Mutations in a minibinder against a Chryseobacterium barstar-domain protein

A tyrosine on one of the target's helices lay at the heart of the modelled binding site, with aromatic and aliphatic binder side chains gathered around it. The target was a barstar (barnase inhibitor) domain-containing protein from Chryseobacterium, and its partner was a 78-residue minibinder. All structures and binding changes described here were predicted by computation, not observed in experiments.

Target sequence: MDKSKRVSKSSGYETNNEINEKNIWKSFKKDELQGWLVYALHAHNPKINRENISIQIDGNEFHSLDGFFCTLGEEIHGVSGYFGRSLYALYDCLREDFGVKSISELNWINHKRSKKILKTKFIQIVQIFEDHNIKVLLN

Starting design: MDLKTLKRLLREMYAIYNAVVRGEFTLEQAEEAIEAYRQAHPDDPQVQYLLEIAERKVRQVAASLAEGVTPEEIERYI

Modelled complex:
């Protein structure tokens, strides 16, 4: 359904203009990850504001702060999903209901690896979620 | 689009974006650079869509800069 408005542009409509491979960013270097997050921001099309969703982040799936944001965006919004590319953007996405009205719980599995990789940013991210009344479970 | 092309275009579109943010490119120069990549990939609709997004982003940044938003503010948000 999310592509119904694009059908009106072409009598020979192509439905696969978007990049549809989940986790494609996992092979990207720093500049490619940055470009991907800019792409994801503008490709993102929030269709339905969901409430009280539970999300899961696996600390084994990323190796950098940019990788964390790629993981988070795809967990919240699916393939090519976006939910911030900096701590400031994350805070604003949570405050402004960026395609999701509320998140009740974040289950961060393998969090010790995330803490090693993200260092002080790990604590800042957890605080940002908690400041928005999101229960953070560290496993 | 193959993965090698995607990675290259992501790097290069991000470089063009940054050049606009830093005042090194005018919007016209950024659009010309993006158009060169468009002409190199005329038959790939995924590439055309990626380049359309790159154009929208550089236009948005140029408009923000014209309104007095600083490069630091642009880099901090969204």
């Amino acid at each position: 359904m999310d592509k119904s408005k694009r059908v009106s542009k072409s009598s020979g409509y192509e439905t696969n203009n978007e990049i549809n491979e989940k986790n494609i960013w996992k092979s990207f270097k720093k500049d490619e990850l940055q470009g991907w997050l800019v792409y994801a921001l503008h490709a993102h099309n929030p269709k339905i504001n969901r409430e009280n969703i539970s999300i899961q982040i696996d600390g084994n799936e990323f190796h950098s702060l940019d990788g964390f944001f790629c993981t988070l965006g795809e967990e919240i919004h699916g393939v090519s999903g976006y939910f911030g590319r900096s701590l400031y953007a994350l805070y604003d996405c949570l405050r402004e209901d960026f395609g999701v009205k509320s998140i009740s719980e974040l289950n961060w599995i393998n969090h010790k690896r995330s803490k090693k990789i993200l260092k002080t940013k790990f604590i800042q991210i957890v605080q940002i979620f908690e400041d928005h009344n999101i229960k953070v479970l560290l496993n | 689009m193959d993965l090698k092309t995607l990675k290259r275009l992501l790097r290069e579109m991000y470089a063009i974006y940054n050049a606009v943010v830093r005042g090194e490119f005018t919007l016209e120069q950024a659009e010309e650079a993006i158009e060169a990549y468009r002409q190199a990939h005329p038959d790939d609709p995924q590439v055309q869509y990626l380049l359309e997004i790159a154009e929208r982003k550089v236009r948005q940044v140029a408009a923000s800069l014209a309104e007095g938003v600083t490069p630091e503010e642009i880099e901090r948000y969204i």

That tyrosine, Y39, met Y49, L50 and I53 of binder helix 3. Binder helix 1 laid L3, L6 and L10 across a hydrophobic patch formed by target I19, I24, F28 and W36, while the binder's C-terminal end reached target L41, R85, S86, Y88 and D92. Each variant was made from, and compared with, the best design up to that point, called the working design.

R11→N was predicted to impair binding. In binder helix 1, arginine had rested against target D31 and E32 and formed a salt bridge with E32. The shorter, neutral asparagine hardly reached either, so the loss probably reflected the missing charge pair.

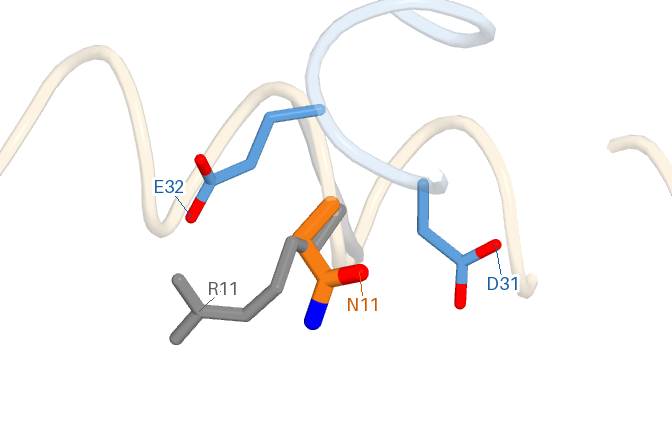
R11→N beside target D31 and E32, with the old side chain in gray, the new one in orange and target residues in blue. In every panel, a dashed line is a polar contact in that particular model; the text goes by what most predictions agree on, which may be fewer bonds.

E52→D/T70→S was predicted to improve binding and became the working design. Neither position 52 in helix 3 nor position 70 in a loop touched the target consistently, before or after. Binder K57 now lay near the similarly charged target R85. These contacts did not explain the gain.

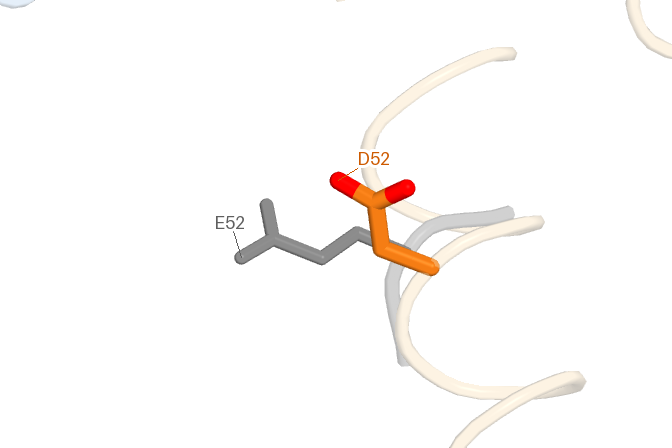
E52→D, with no target residue near enough to be drawn.

With L6→F/Y14→L, both in helix 1, predicted binding was much weaker. Phenylalanine kept target I19 and F28 but exchanged I24 for W36. Leucine at 14 stayed against target D31, Q34 and G35 but could not supply the tyrosine's hydrogen bond to Q34. Binder K7 also lost its hydrogen bond to the target S27 backbone, and helix 3 lost contact with target N17. This variant alone could not apportion the cost.

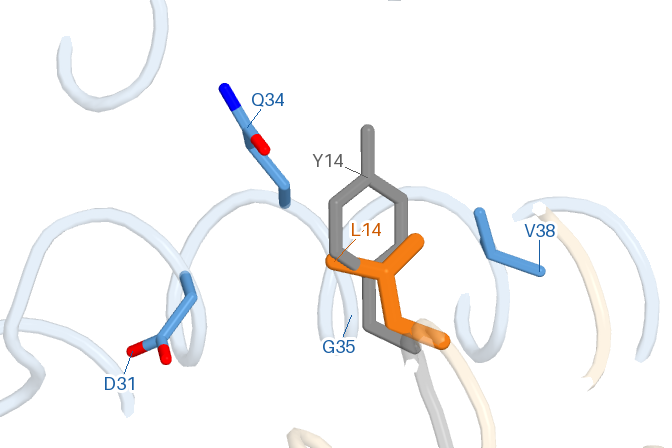
Y14→L with target D31, Q34, G35 and V38.

L6→F/Y77→I was expected to hurt binding severely. Binder L6 had nestled against target I19, I24 and F28, whereas Y77 in helix 4 only grazed target D92 in the working design. The variant could not be placed reliably on the target, leaving no new contacts to interpret.

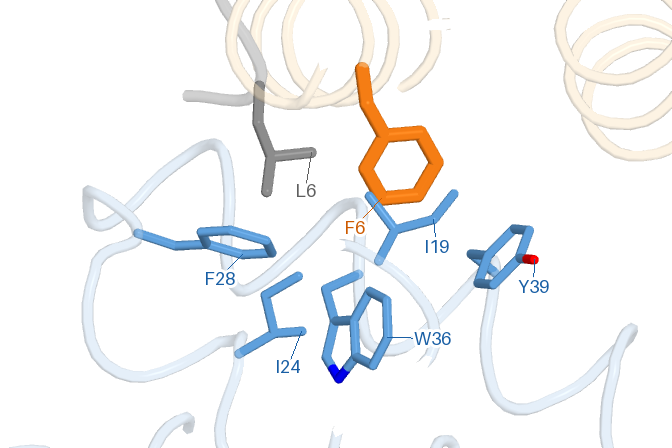
L6→F with target I19, I24, F28, W36 and Y39.

For L10→D/Y77→F, predicted binding was greatly reduced. Again the binding geometry was uncertain. Binder L10 had covered target F28, G35 and W36, where burying a carboxylate would be costly. That seemed a likelier cause than removing the hydroxyl from peripheral Y77, although the mutations were not tested separately.

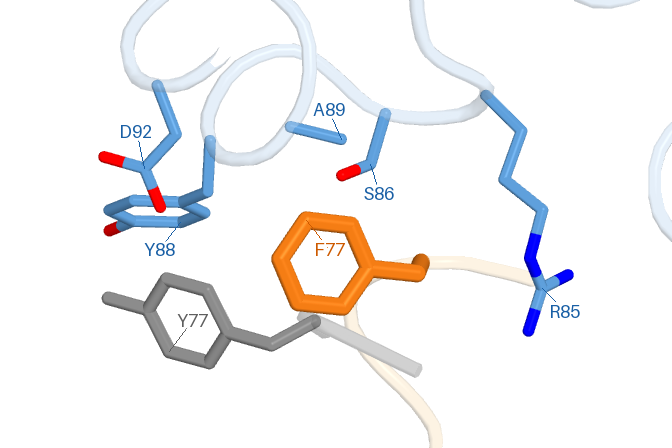
Y77→F laid onto the earlier design's pose, near target R85, S86, Y88, A89 and D92.

Y14→L alone left predicted binding essentially unchanged and was not kept. Leucine preserved the packing against target D31, Q34 and G35 without the hydrogen bond to Q34. That bond therefore appeared dispensable, which pointed to phenylalanine as the main liability in L6→F/Y14→L.

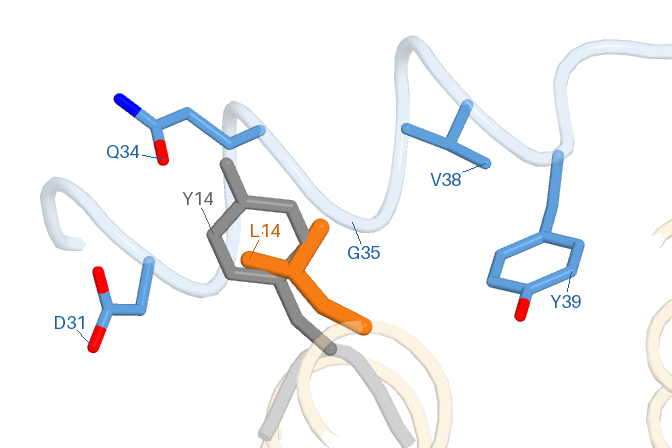
Y14→L beside target D31, Q34, G35, V38 and Y39.

Q46→S/Y77→E gave weaker predicted binding. Glutamine in helix 3 had leaned on target N17 and hydrogen-bonded to the E18 backbone, whereas the shorter serine only brushed N17. Glutamate at 77 traded a marginal contact with target D92 for equally marginal ones with R85 and A89. Either the lost reach at 46 or the new charge at 77 could have contributed.

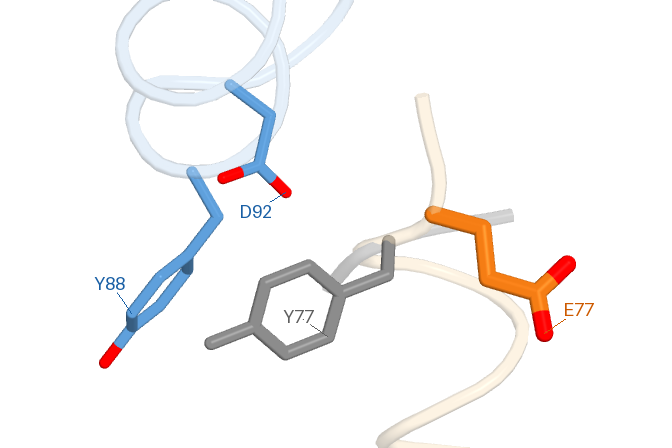
Y77→E with target Y88 and D92.

L6→F alone was predicted to impair binding greatly. The ring again touched target I19, F28 and W36 and gave up I24. Binder Q46 shifted from target N17 to N16, and binder Y49 lost target N17 and E18. The rigid ring apparently fitted the patch poorly and disturbed the neighbouring helix 3 contacts, despite being hydrophobic.

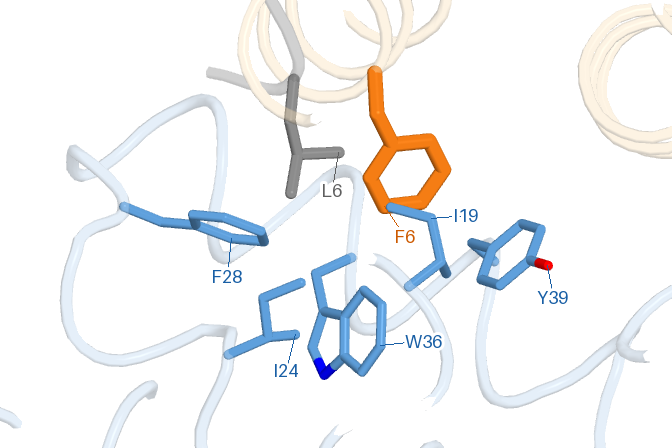
L6→F among target I19, I24, F28, W36 and Y39.

With M1→K/Y49→F, predicted binding was sharply reduced. The N-terminal methionine had lain against target I19, but lysine found no lasting contact. Phenylalanine at 49 retained target N17, E18 and Y39 and added A43. Loss of nonpolar cover over I19 was a plausible cause, though a role for the tyrosine hydroxyl could not be excluded.

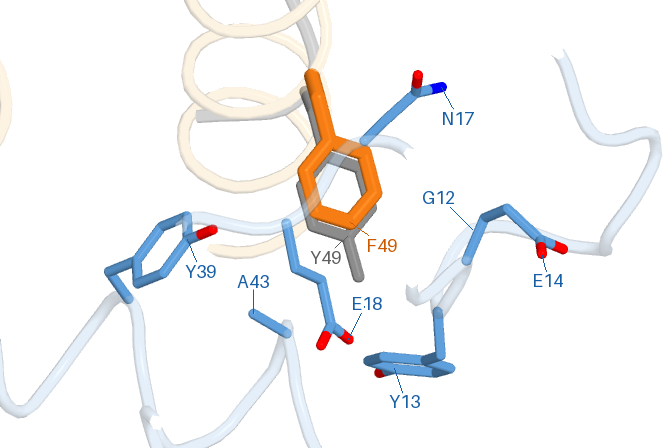
Y49→F with nearby target residues, including N17, E18, Y39 and A43.

Q46→H/L50→V was expected to hurt binding. Histidine remained against target N17 but lacked the hydrogen bond to the E18 backbone. Leucine at 50 had pressed on target Y39, while the shorter valine only skimmed Y39 and I19. Helix 3 thus gave up both a polar and a nonpolar contact, and either may have mattered.

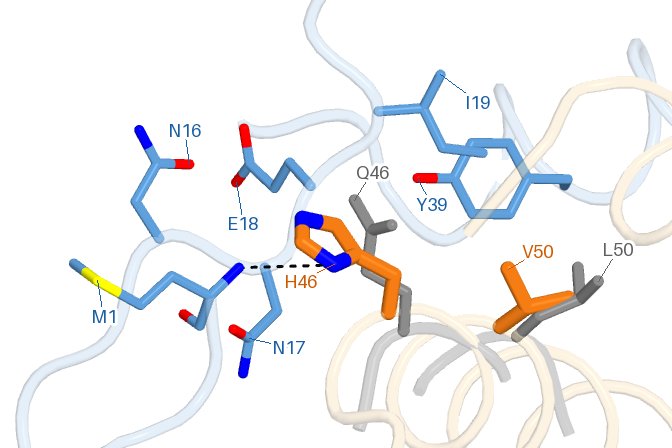
Q46→H/L50→V with target residues including N17, E18, I19 and Y39.

K7→D/L10→W made predicted binding much weaker. Lysine had hydrogen-bonded to the target S27 backbone and lain along F28 and E32, while leucine met F28, G35 and W36. The binder now sat differently, with D7 touching target Q34 and forming a salt bridge with R85, and W10 against target V38, L41 and R85. A negative charge near E32 and added bulk in the patch may have disfavored the original arrangement, and the new contacts did not compensate.

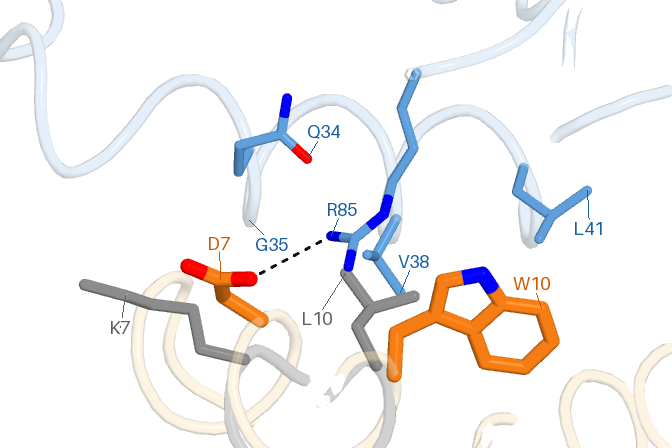
K7→D/L10→W with the old binder laid onto the new pose, beside target Q34, G35, V38, L41 and R85.

L6→Y/K57→N was predicted to impair binding severely. Tyrosine kept the leucine's partners and added target W36. Asparagine in helix 3 stayed against target V38 and H42, gained a hydrogen bond to H42 and removed the positive charge near R85. However, binder Q46 and Y49 lost target N17, and binder Y17 lost its hydrogen bond to target R85. The resemblance to L6→F suggested that the ring at 6 was responsible.

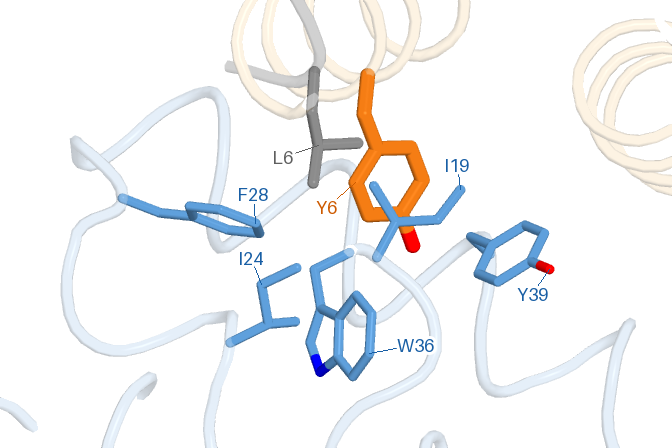
L6→Y with target I19, I24, F28, W36 and Y39.

With I53→L/E75→W, predicted binding was stronger, and both mutations entered the working design. Leucine kept target Y39 and H42 but not A43. In helix 4, glutamate had scarcely met target R85, whereas tryptophan hydrogen-bonded to it through its own backbone. Binder M13 gained packing and a backbone hydrogen bond with target Y39 as binder Y49 left it. Binder Y17 reached target V38, and binder K57 no longer lay near R85. The benefit may have come from this broader adjustment and could not be assigned to either mutation.

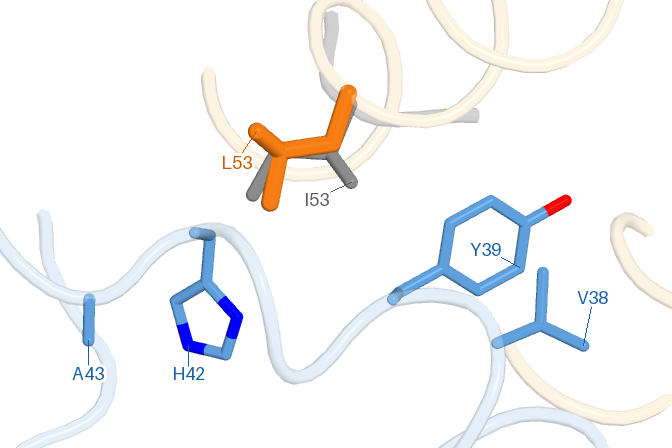
I53→L beside target V38, Y39, H42 and A43.

K57→G was expected to help binding and was carried forward. Lysine had by then rested on target V38 and Y39, while glycine made only faint contact with H42. Binder R56 gained a hydrogen bond to the target H42 backbone and binder Q60 settled against that histidine, although binder M13 lost target Y39 and binder Y17 lost its bond to target R85. Glycine usually destabilizes a helix, but removing the long side chain may have let its neighbours approach H42.

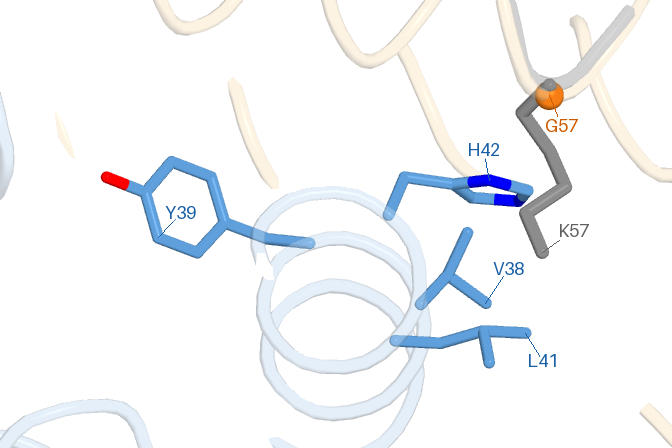
K57→G with target V38, Y39, L41 and H42.

For L6→Y/Q46→I, predicted binding was far weaker. Tyrosine touched target I19 and W36 but lost I24 and F28. Isoleucine, whose side chain cannot hydrogen-bond, met target I19 in place of N17 and E18. Binder M1 and Y49 also lost their target partners, and contacts gained by binder L10 and M13 with target Y39 did not make up the difference. Both mutations repeated features of earlier unfavorable variants: a ring at 6 and a missing hydrogen bond at 46.

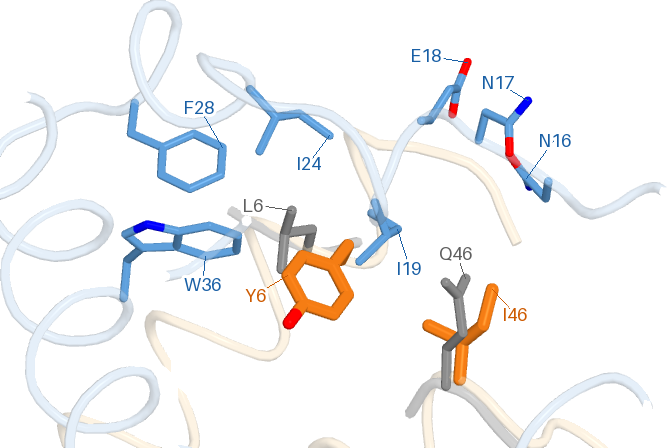
L6→Y/Q46→I with target N16, N17, E18, I19, I24, F28 and W36.

L6→V/L53→M had little effect on predicted binding, so the working design stood. Valine only lightly touched the leucine's partners, target I19, I24 and F28. Methionine at 53 met target Y39, H42 and A43, just as leucine did in the working design. Unless the two mutations offset each other, underfilling position 6 was tolerated better than placing a ring there.

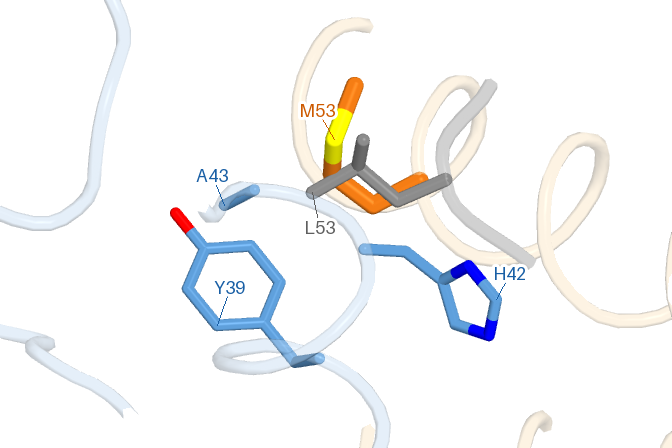
L53→M beside target Y39, H42 and A43.

After R76→V, predicted binding was about the same, and the mutation was not adopted. Both residues at this helix 4 position lay against target Y88 and hydrogen-bonded to S86 through the binder backbone, so the arginine's charge seemed unnecessary. Added contacts from binder Y17 and W75 to target R85 brought no evident benefit.

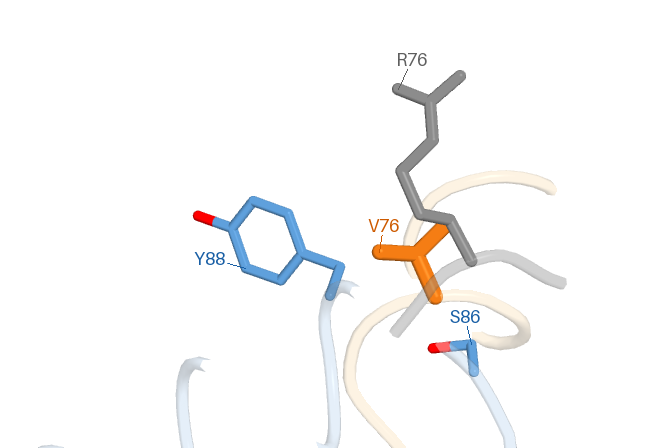
R76→V with target S86 and Y88.

L6→M/L50→M left predicted binding effectively unchanged and was not retained. Methionine at 6 preserved the contacts with target I19, I24 and F28, and methionine at 50 kept Y39 while adding I19. Binder Y14 gained a hydrogen bond to target R85. A flexible nonpolar chain could apparently adapt to position 6 where the aromatic rings had not.

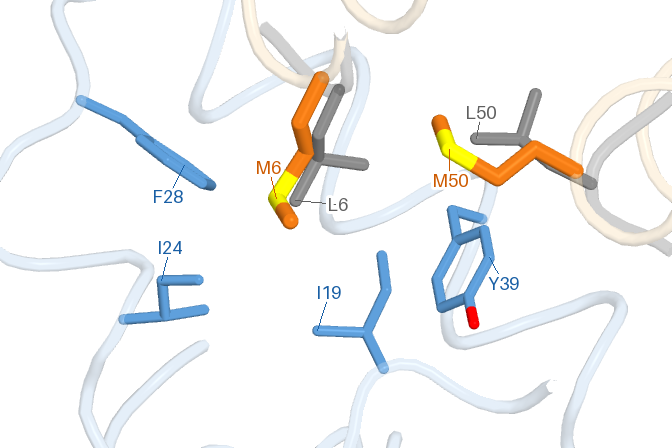
L6→M/L50→M with target I19, I24, F28 and Y39.

The best design overall carried E52→D/I53→L/K57→G/T70→S/E75→W. Its predicted binding was much stronger than that of the starting design, and its interface was modelled with confidence.

Final design: MDLKTLKRLLREMYAIYNAVVRGEFTLEQAEEAIEAYRQAHPDDPQVQYLLDLAERGVRQVAASLAEGVSPEEIWRYI

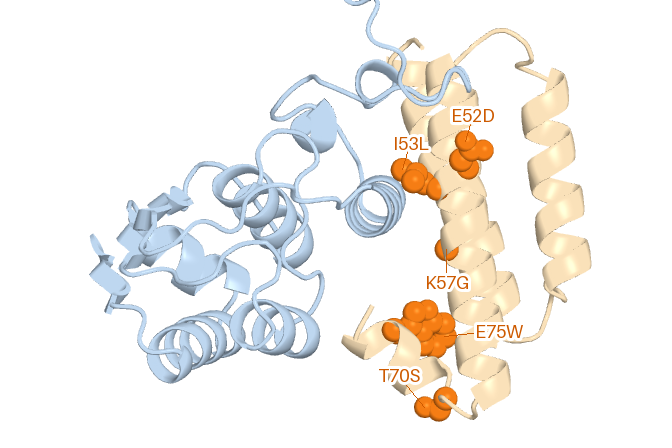
The whole final complex, with the target in pale blue, the binder in pale orange and side chains that differ from the start as orange spheres.

Taken together, the predictions favored aliphatic side chains from binder helix 1 over target I19, I24, F28 and W36. Binder position 6 accepted leucine and, in paired mutations, methionine or valine, whereas every variant with phenylalanine or tyrosine there fared far worse. Binder L10 and the positive K7 and R11 beside target E32 were best retained, although only R11 was tested alone. Aspartate at 7 or 10, tryptophan at 10 and lysine in place of M1 appeared only in strongly disfavored pairs. Position 14 accepted either tyrosine or leucine.

Along binder helix 3, the predictions favored glutamine at 46 to reach the target E18 backbone, tyrosine at 49 against target N17 and E18, and leucine or methionine at 50 and 53 around target Y39. Glycine was preferred to lysine at 57, with binder R56 and Q60 engaging target H42. Near the binder's C terminus, hydrogen bonds to target R85 and S86 came from the backbone, and position 76 needed no charge. The changes to avoid were those that crowded the hydrophobic patch, put charge into it, or removed the polar contacts with target E18 and E32.